# Designing an antibody against a fungal cytochrome b5 heme-binding domain

The target is a cytochrome b5 heme-binding domain-containing protein from fungi. The binder is an antibody variable fragment with a heavy chain (HC) and a light chain (LC), each numbered sequentially from its first residue.

Target sequence: MGKTFSAAEVNKHKSAESAWTIVDGGVYDVTEFLEDHPGGKKILLNSCGKDSSDSFWKFHSKKILTKTAAKMLIGSVEGQAKL

Starting design: VH: EVQLQQSGAELVRPGASVKLSCTASGFSITYEFMHWVKQRPEQGLEWIGRIYPESGITRYAPKFQDKATITADTSSNTAYLQLSSLTSEDTAVYYCTRLNLPLGRAFDYWGQGTTLTVSS VL: DIQMTQTTSSLSASLGDRVTISCRASQDISNFLNWYQQKPDGTVKLLIYYTSSLQSGVPSRFSGSGSGTDYSLTISNLEQEDIATYFCQQSYSTLTTFGGGTKLEIK

Predicted complex (target, then binder):
Amino acid sequence: MGKTFSAAEVNKHKSAESAWTIVDGGVYDVTEFLEDHPGGKKILLNSCGKDSSDSFWKFHSKKILTKTAAKMLIGSVEGQAKL
Amino acid sequence: EVQLQQSGAELVRPGASVKLSCTASGFSITYEFMHWVKQRPEQGLEWIGRIYPESGITRYAPKFQDKATITADTSSNTAYLQLSSLTSEDTAVYYCTRLNLPLGRAFDYWGQGTTLTVSS
Amino acid sequence: DIQMTQTTSSLSASLGDRVTISCRASQDISNFLNWYQQKPDGTVKLLIYYTSSLQSGVPSRFSGSGSGTDYSLTISNLEQEDIATYFCQQSYSTLTTFGGGTKLEIK
């Protein structure tokens, strides 16, 4: 079941030891995937701790989100912008 | 139905090598983090390492870095653990398991275990 | 390395009892604490993930709680099938570690 995380909590996870990113309100734990990312570790890590939706869709298909990235989905962001 | 079927028990002599296998059914290992865990008799569980089969990239716990080699064959949907220079300390049950990141980064499915006995 | 400690190595209880198994981490693990059941035949399954979330197919008499460094697994209304060894695991670090286990027996 999904858990919700604050944007502030996600912002703590932007290092090689713990790396999370937000895509379309989903929180993805990419820590284990950093070394395996085809676009490179540095690029993926630079997208962590924050919302990377725009960058994600610039380079990835919906199939990547639903197939590969779905296995890294740990929850959703709470307090999301739609105020 | 998800299953991890491990190879049978092994009895080996010190100094030899052994290669244990773990075949998945009900899912493809290609995009899964496949892990190995050691359990000595009457003891806890120790993480050995993992492979991401699509990239072939591995990571090991420091104490197993010179002992273990993890590989995968996506065409047979099988992960392997090779142990070298066997000693009595390698006598244990070895489990393969799958990482499920959405489930608290937990191991959601486990193989039945393979008993390795190293006997002089 | 993050050390996980289960100070009780074995525990005896009666059918219908409520038992609590403790697990302590050497540092804050931010609720990345999972529980596993190992049956006498060696079969291992996930019970509880992320401190308190119940894995699919696990009876509701199992529950988890805790935070920071201190965590526990509770089994209410103990049944014969609950004879097993219970392990905690921290998944905060990619160098994941397990507690030493607590063997539960029914007297």
């Amino acid at each position: 079941m999904g858990k919700t995380f604050s944007a502030a909590e996600v912002n703590k996870h932007k290092s090689a030891e713990s790396a999370w990113t937000i895509v379309d309100g989903g929180v993805y734990d990419v820590t284990e995937f950093l070394e395996d990312h085809p676009g490179g570790k540095k690029i993926l890590l630079n997208s962590c701790g924050k919302d990377s939706s725009d960058s994600f869709w610039k380079f990835h298909s919906k199939k990547i989100l639903t197939k590969t990235a779905a296995k890294m989905l740990i929850g959703s962001v709470e307090g999301q912008a739609k105020l | 139905e998800v299953q991890l079927q491990q190879s049978g028990a092994e009895l080996v002599r010190p100094g030899a090598s052994v290669k244990l296998s773990c075949t998945a059914s009900g899912f493809s290992i290609t995009y899964e983090f496949m892990h190995w865990v050691k359990q000595r008799p009457e003891q806890g569980l120790e993480w050995i390492g993992r492979i991401y089969p699509e990239s072939g990239i591995t990571r090991y716990a420091p104490k197993f870095q010179d002992k273990a080699t993890i590989t995968a064959d996506t065409s047979s949907n099988t992960a392997y653990l090779q142990l070298s220079s066997l000693t009595s300390e390698d006598t244990a049950v070895y489990y393969c398991t799958r990482l499920n990141l959405p489930l608290g980064r937990a191991f959601d499915y486990w193989g039945q275990g393979t008993t390795l006995t190293v006997s002089s | 390395d993050i050390q996980m400690t289960q100070t009780t190595s074995s525990l005896s209880a009666s059918l219908g009892d409520r038992v609590t198994i403790s697990c302590r981490a050497s540092q804050d693990i931010s609720n990345f604490l999972n529980w596993y059941q190992q049956k006498p035949d060696g079969t291992v399954k996930l019970l509880i993930y992320y401190t308190s979330s119940l894995q699919s197919g696990v009876p509701s008499r199992f529950s988890g709680s805790g935070s920071g460094t201190d965590y526990s697994l509770t089994i209410s209304n103990l049944e014969q099938e609950d004879i097993a060894t219970y392990f905690c695991q921290q998944s905060y670090s990619t160098l994941t570690t397990f507690g030493g286990g607590t063997k539960l027996e029914i007297k």

The structures here are computed models, and each outcome is a predicted change in binding, not a measured one.

## Heavy-chain loops 2 and 3

The first design combined two mutations, HC isoleucine 57 to leucine and HC leucine 99 to phenylalanine. If tested, it would be expected to come out behind the reference, which at this point was the starting design. There, HC Ile57 lay against the target's Glu35 and Asp36, and HC Leu99 against its Glu32. Neither new side chain could be placed reliably, so the contacts don't say which mutation hurt. The reference stayed as it was.

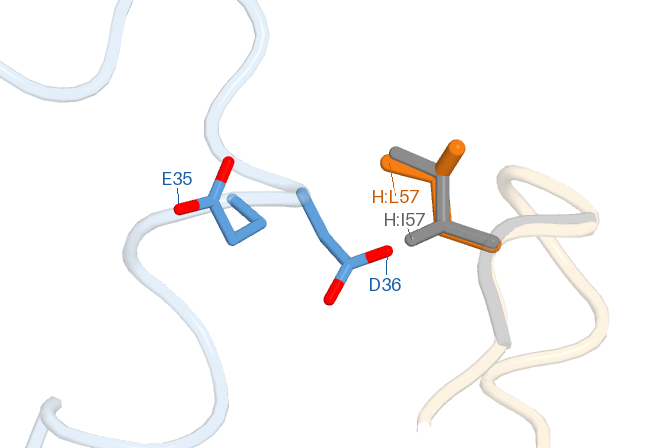
HC isoleucine 57 to leucine, laid onto the earlier design's pose: old side chain gray, new one orange, target Glu35 and Asp36 blue. Each close-up shows one of several predicted models, with close polar atoms joined by dashes; only those that persist from model to model count as bonds in the text.

Next came HC arginine 50 to lysine with HC leucine 101 to phenylalanine. The pair was likely a poorer binder than the reference, by prediction, and was dropped. HC Arg50 had formed salt bridges with the target's Glu32 and Asp36 and a hydrogen bond to the backbone of Glu32, while HC Leu101 sat against Met72. The model gave no dependable position for either replacement, leaving the two effects tangled.

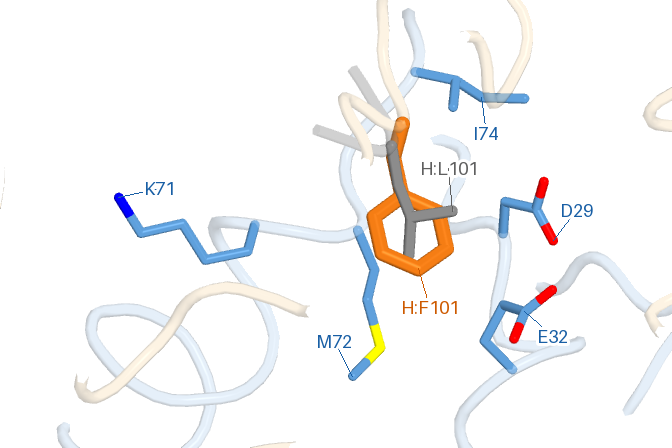
HC leucine 101 to phenylalanine, with target Asp29, Glu32, Lys71, Met72 and Ile74.

## Light-chain loop 3 and heavy-chain loop 1

With LC threonine 94 to arginine in the sequence, affinity was predicted to be higher, and this design became the new reference. LC Thr94 had only rested against the target's Glu32. LC Arg94 reached salt bridges with Glu32 and Glu35 and also touched Thr31, while HC Arg59 gained a salt bridge with Glu32. The likely reason is charge: a positive side chain suits this acidic patch better than a small neutral one.

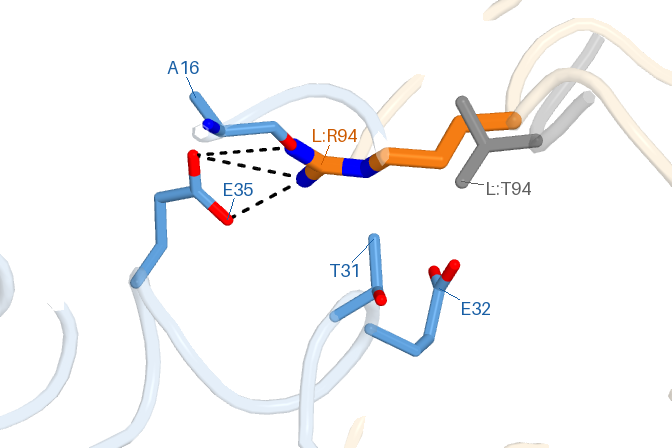
LC threonine 94 to arginine, with target Ala16, Thr31, Glu32 and Glu35.

HC glutamate 32 to aspartate was evaluated for its effect on binding, and the predicted call was neutral. The reference was kept. Both side chains packed against the target's Lys71 and formed a salt bridge with it. Aspartate is shorter but carries the same negative charge, which probably explains why little changed.

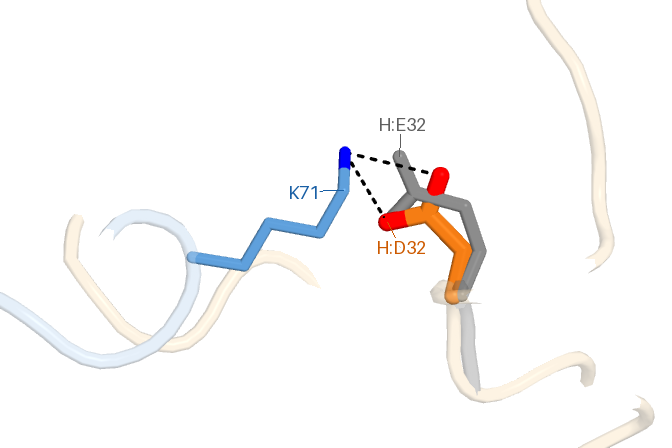
HC glutamate 32 to aspartate, with target Lys71.

## Arginines on both chains

Following HC arginine 50 to tyrosine, the complex was predicted to be far less stable, and the reference stood. The mutation removed the arginine that bridged the target's Glu32 and Asp36, and the tyrosine had no trustworthy placement. Tyrosine is neutral, so it could not have replaced those salt bridges, a plausible cause of the large drop.

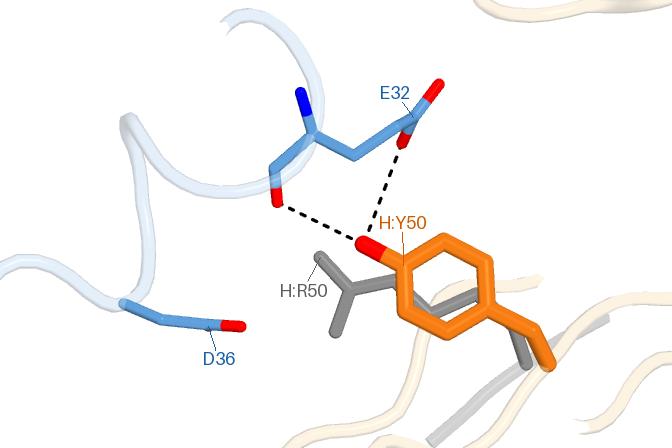
HC arginine 50 to tyrosine, with target Glu32 and Asp36.

If HC arginine 105 to aspartate were tested, it would be expected to come out far behind the reference, which was left unchanged. HC Arg105 made a hydrogen bond to the target's Ser18 and a salt bridge with its Asp29. The aspartate's own position was uncertain, but its negative charge would probably be unwelcome near Asp29.

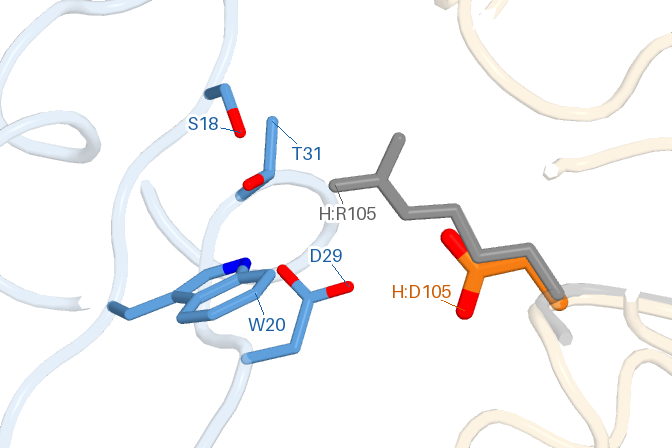
HC arginine 105 to aspartate, laid onto the earlier design's pose, with target Ser18, Trp20, Asp29 and Thr31.

HC arginine 59 to methionine and LC arginine 94 to asparagine were then made together. The result was likely a much poorer binder than the reference, again by prediction, and neither mutation was kept. Both arginines had formed salt bridges with the target's Glu32, and LC Arg94 another with Glu35. Neither new residue was placed with confidence. Both are neutral, so lost charge is a reasonable suspect, though the shares can't be divided.

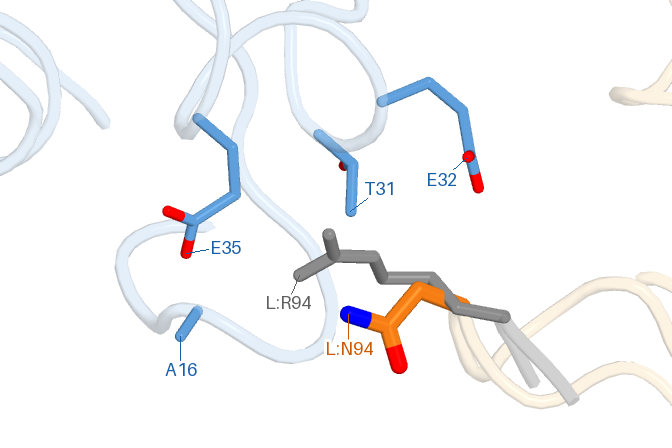
LC arginine 94 to asparagine, with target Ala16, Thr31, Glu32 and Glu35.

With HC arginine 105 to asparagine and LC arginine 94 to leucine both in the sequence, affinity was predicted to be far lower. The reference carried on. This pair gave up the HC salt bridge to the target's Asp29 along with the LC ones to Glu32 and Glu35, and neither replacement had a clear position. Neither could restore a positive charge, which may be why the loss was large; how much each contributed is unknown.

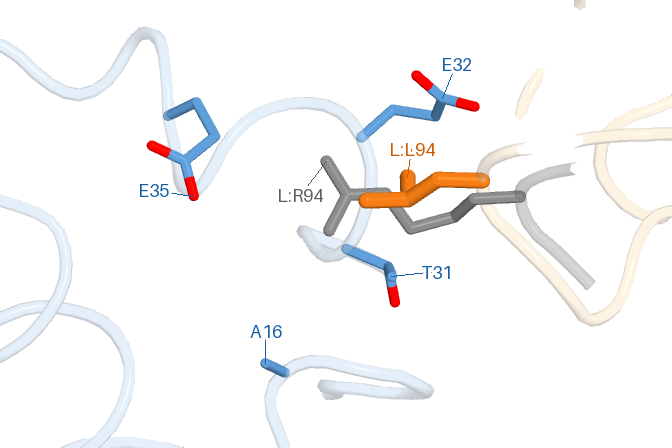
LC arginine 94 to leucine, with target Ala16, Thr31, Glu32 and Glu35.

HC arginine 50 to lysine, now on its own, was evaluated for its effect on binding, and the predicted call was unfavorable. The arginine stayed. The modelled lysine kept every listed contact: the salt bridges with the target's Glu32 and Asp36, and the hydrogen bond to the backbone of Glu32. The contacts therefore don't explain the drop. One inference is that lysine, with fewer hydrogen-bonding groups, is a weaker partner for this acidic site.

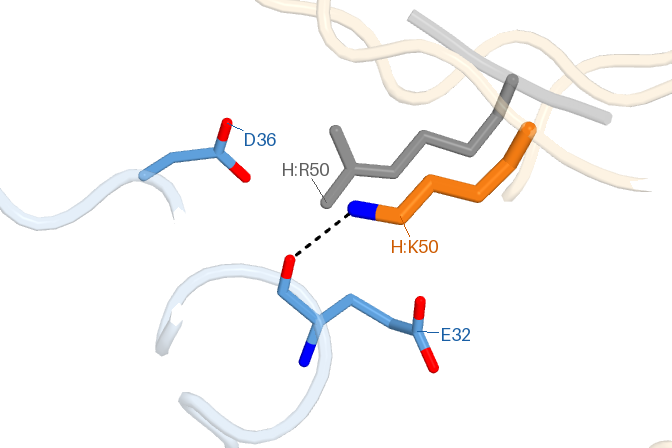
HC arginine 50 to lysine, with target Glu32 and Asp36.

## Heavy-chain positions 57 and 31

Following HC isoleucine 57 to histidine, the complex was predicted to be less stable, so the isoleucine remained. It had nestled against the target's Glu35 and Asp36. Histidine still touched Asp36 and added hydrogen bonds, one to Asp36 and one to the backbone of Glu35. Those gains don't account for the worse result; perhaps they failed to repay the loss of a greasy side chain.

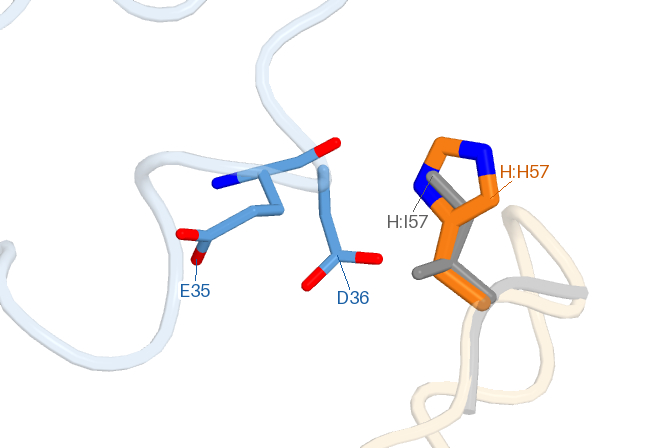
HC isoleucine 57 to histidine, with target Glu35 and Asp36.

If HC tyrosine 31 to leucine were tested, it would be expected to come out ahead of the reference, and it was carried forward as the new one. HC Tyr31 had made only slight contact with the target's Thr68 and Lys71, whereas HC Leu31 settled firmly against Lys71. A smaller, aliphatic side chain probably fits better along the carbon chain of a lysine.

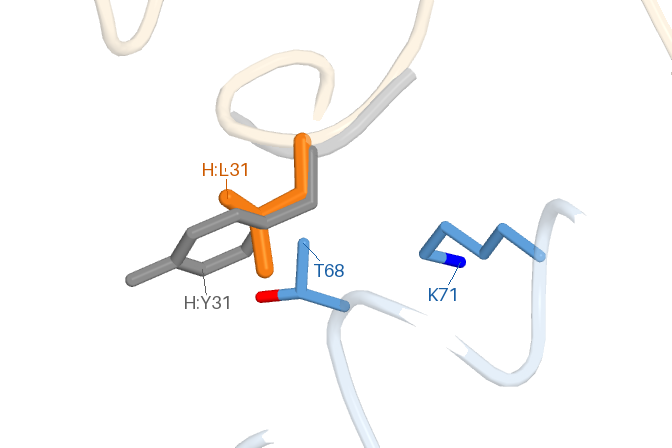
HC tyrosine 31 to leucine, with target Thr68 and Lys71.

## Light-chain loops 1 and 2

HC arginine 59 to tyrosine was paired with LC phenylalanine 32 to tyrosine. The design was likely a poorer binder than the reference, according to the prediction, and was set aside. HC Tyr59 swapped a salt bridge with the target's Glu32 for a hydrogen bond and packing at Glu35. LC Tyr32 gained a hydrogen bond to Trp20 and fuller contact with it, where LC Phe32 had only grazed it. LC Arg94 lost its contact with Thr31 but no longer sat near the like-charged Lys41. The missing HC charge may have outweighed the gains, but the pair doesn't isolate it.

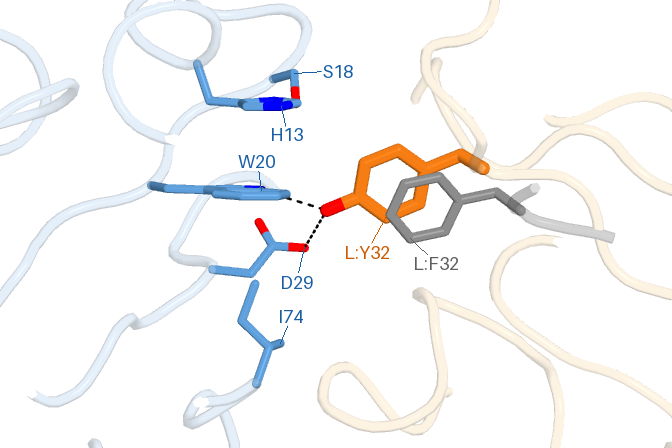
LC phenylalanine 32 to tyrosine, with target His13, Ser18, Trp20, Asp29 and Ile74.

With HC glutamate 32 to aspartate and LC tyrosine 50 to glutamine in the sequence, affinity was predicted to be higher, and both mutations entered the new reference. HC Asp32 again kept the packing and salt bridge at the target's Lys71. LC Tyr50 had rested on Met1 and Lys3; LC Gln50 formed a hydrogen bond to Lys3 instead. The aspartate alone had been neutral in an earlier background, which hints that the glutamine helped, perhaps through its polarity, but it was never tried alone.

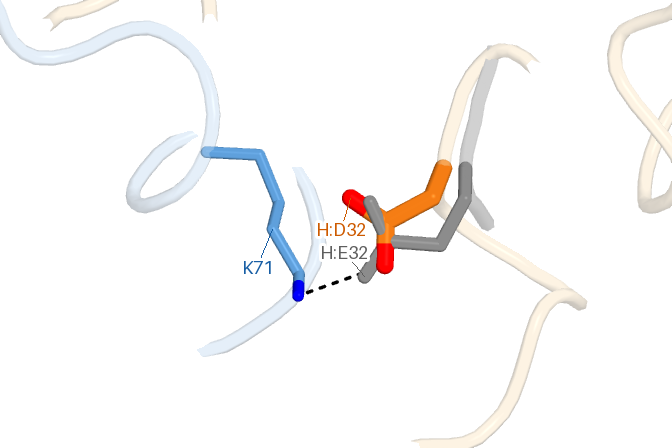
HC glutamate 32 to aspartate, with target Lys71.

## Around Glu35 and Asp36 of the target

HC serine 55 to histidine was evaluated for its effect on binding, and the predicted call was strongly unfavorable. The serine was retained. It had made a hydrogen bond to the target's Asp36 and sat close against it. Histidine bonded to the backbone of Asp36 instead and leaned on Pro38. Its greater bulk may have disturbed a snug spot.

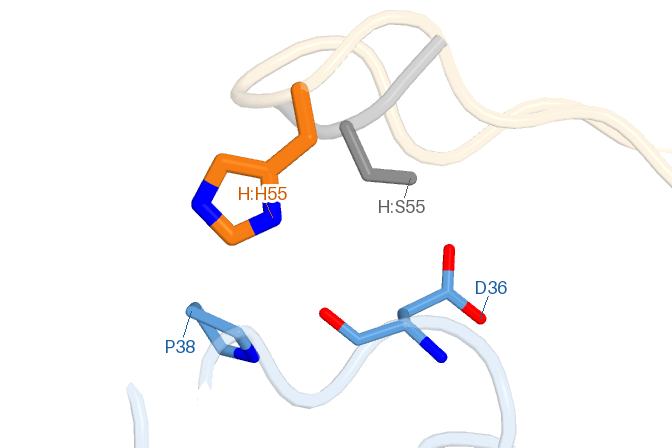
HC serine 55 to histidine, with target Asp36 and Pro38.

Following LC arginine 94 to isoleucine, the complex was predicted to be far less stable, and the arginine was kept. Isoleucine still touched the target's Thr31 but lost the salt bridge with Glu35. The HC Arg50 and HC Arg59 salt bridges with Glu32 disappeared too, although HC Leu101 gained contact with that residue. Lost charge pairing is the likeliest reason for the fall.

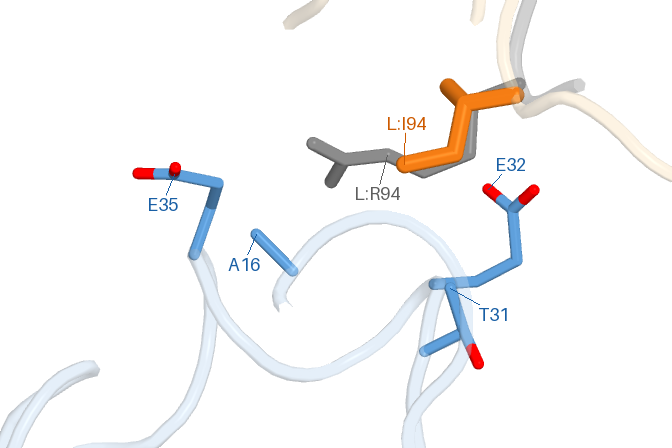
LC arginine 94 to isoleucine, with target Ala16, Thr31, Glu32 and Glu35.

If HC leucine 31 to tyrosine and HC isoleucine 57 to serine were tested together, the design would be expected to come out far behind the reference, which did not change. HC Leu31 now lay against the target's Lys67, and HC Ile57 against Asp36. Neither replacement was placed dependably. Both mutations took away aliphatic side chains, a possible common cause, but their effects can't be separated.

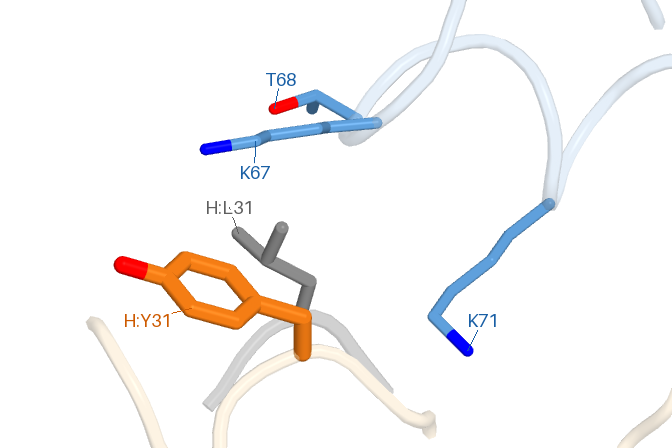
HC leucine 31 to tyrosine, with target Lys67, Thr68 and Lys71.

## Heavy-chain loop 3

HC proline 102 to leucine was likely a much poorer binder than the reference, by prediction, and was rejected. Leucine kept the proline's contacts with the target's Lys71 and Leu73 and even added Met72, so contacts don't explain the loss. Proline is the more rigid residue, and the loop may depend on that stiffness.

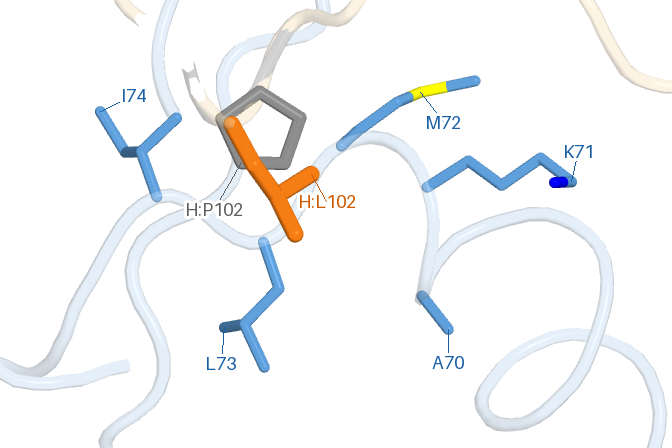
HC proline 102 to leucine, with target Ala70, Lys71, Met72, Leu73 and Ile74.

With HC leucine 101 to arginine in the sequence, affinity was predicted to be far lower, and the leucine stayed. It had packed against the target's Met72; the arginine had no reliable position. A charged side chain is probably a poor match for that greasy neighbor.

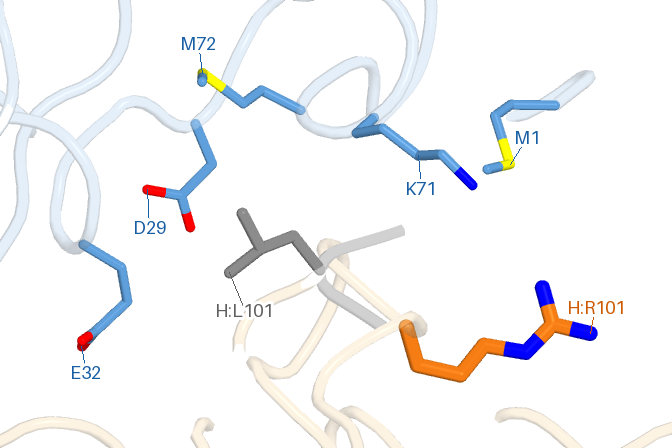
HC leucine 101 to arginine, with target Met1, Asp29, Glu32, Lys71 and Met72.

The overall best was the design carrying HC Leu31, HC Asp32, LC Gln50 and LC Arg94. It was predicted to bind far better than the starting design, with moderate confidence in its modelled interface.

Final design: VH: EVQLQQSGAELVRPGASVKLSCTASGFSITLDFMHWVKQRPEQGLEWIGRIYPESGITRYAPKFQDKATITADTSSNTAYLQLSSLTSEDTAVYYCTRLNLPLGRAFDYWGQGTTLTVSS VL: DIQMTQTTSSLSASLGDRVTISCRASQDISNFLNWYQQKPDGTVKLLIYQTSSLQSGVPSRFSGSGSGTDYSLTISNLEQEDIATYFCQQSYSRLTTFGGGTKLEIK

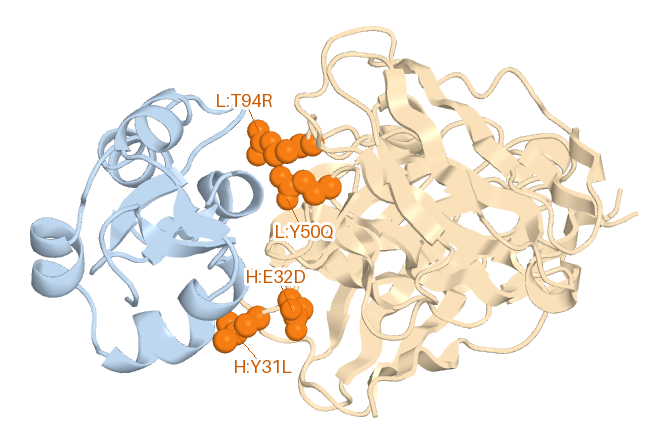
The whole final complex, target pale blue and binder pale orange, with the side chains that differ from the start as orange spheres.

## What this target wants from a binder

The predictions favor positive charge facing the target's acidic stretch, Glu32, Glu35 and Asp36. HC Arg50 and LC Arg94 have the clearest support: lysine at HC 50 was worse despite similar contacts, and neutral residues at either position did badly. HC Arg105, near Asp29, also looks important, with aspartate the clearest thing to avoid. HC Arg59 probably helps, but it was only changed alongside other residues.

Around the target's lysines, the favored choices are a compact aliphatic residue at HC 31, an acid at HC 32, where aspartate and glutamate looked equivalent, and possibly a polar glutamine at LC 50, facing Lys3.

Elsewhere the predictions favor restraint. They support keeping small HC Ser55 beside Asp36, aliphatic HC Leu101 beside Met72, and HC Pro102, whose value goes beyond its visible contacts. HC Ile57 also seems worth keeping, though only histidine was tested there alone. The effects of phenylalanine at HC 99 and tyrosine at LC 32 remain open, since each was tried only in a pair. The broader lesson is that an added contact did not guarantee a better prediction: histidine at HC 57 and leucine at HC 102 both gained contacts and still fell behind.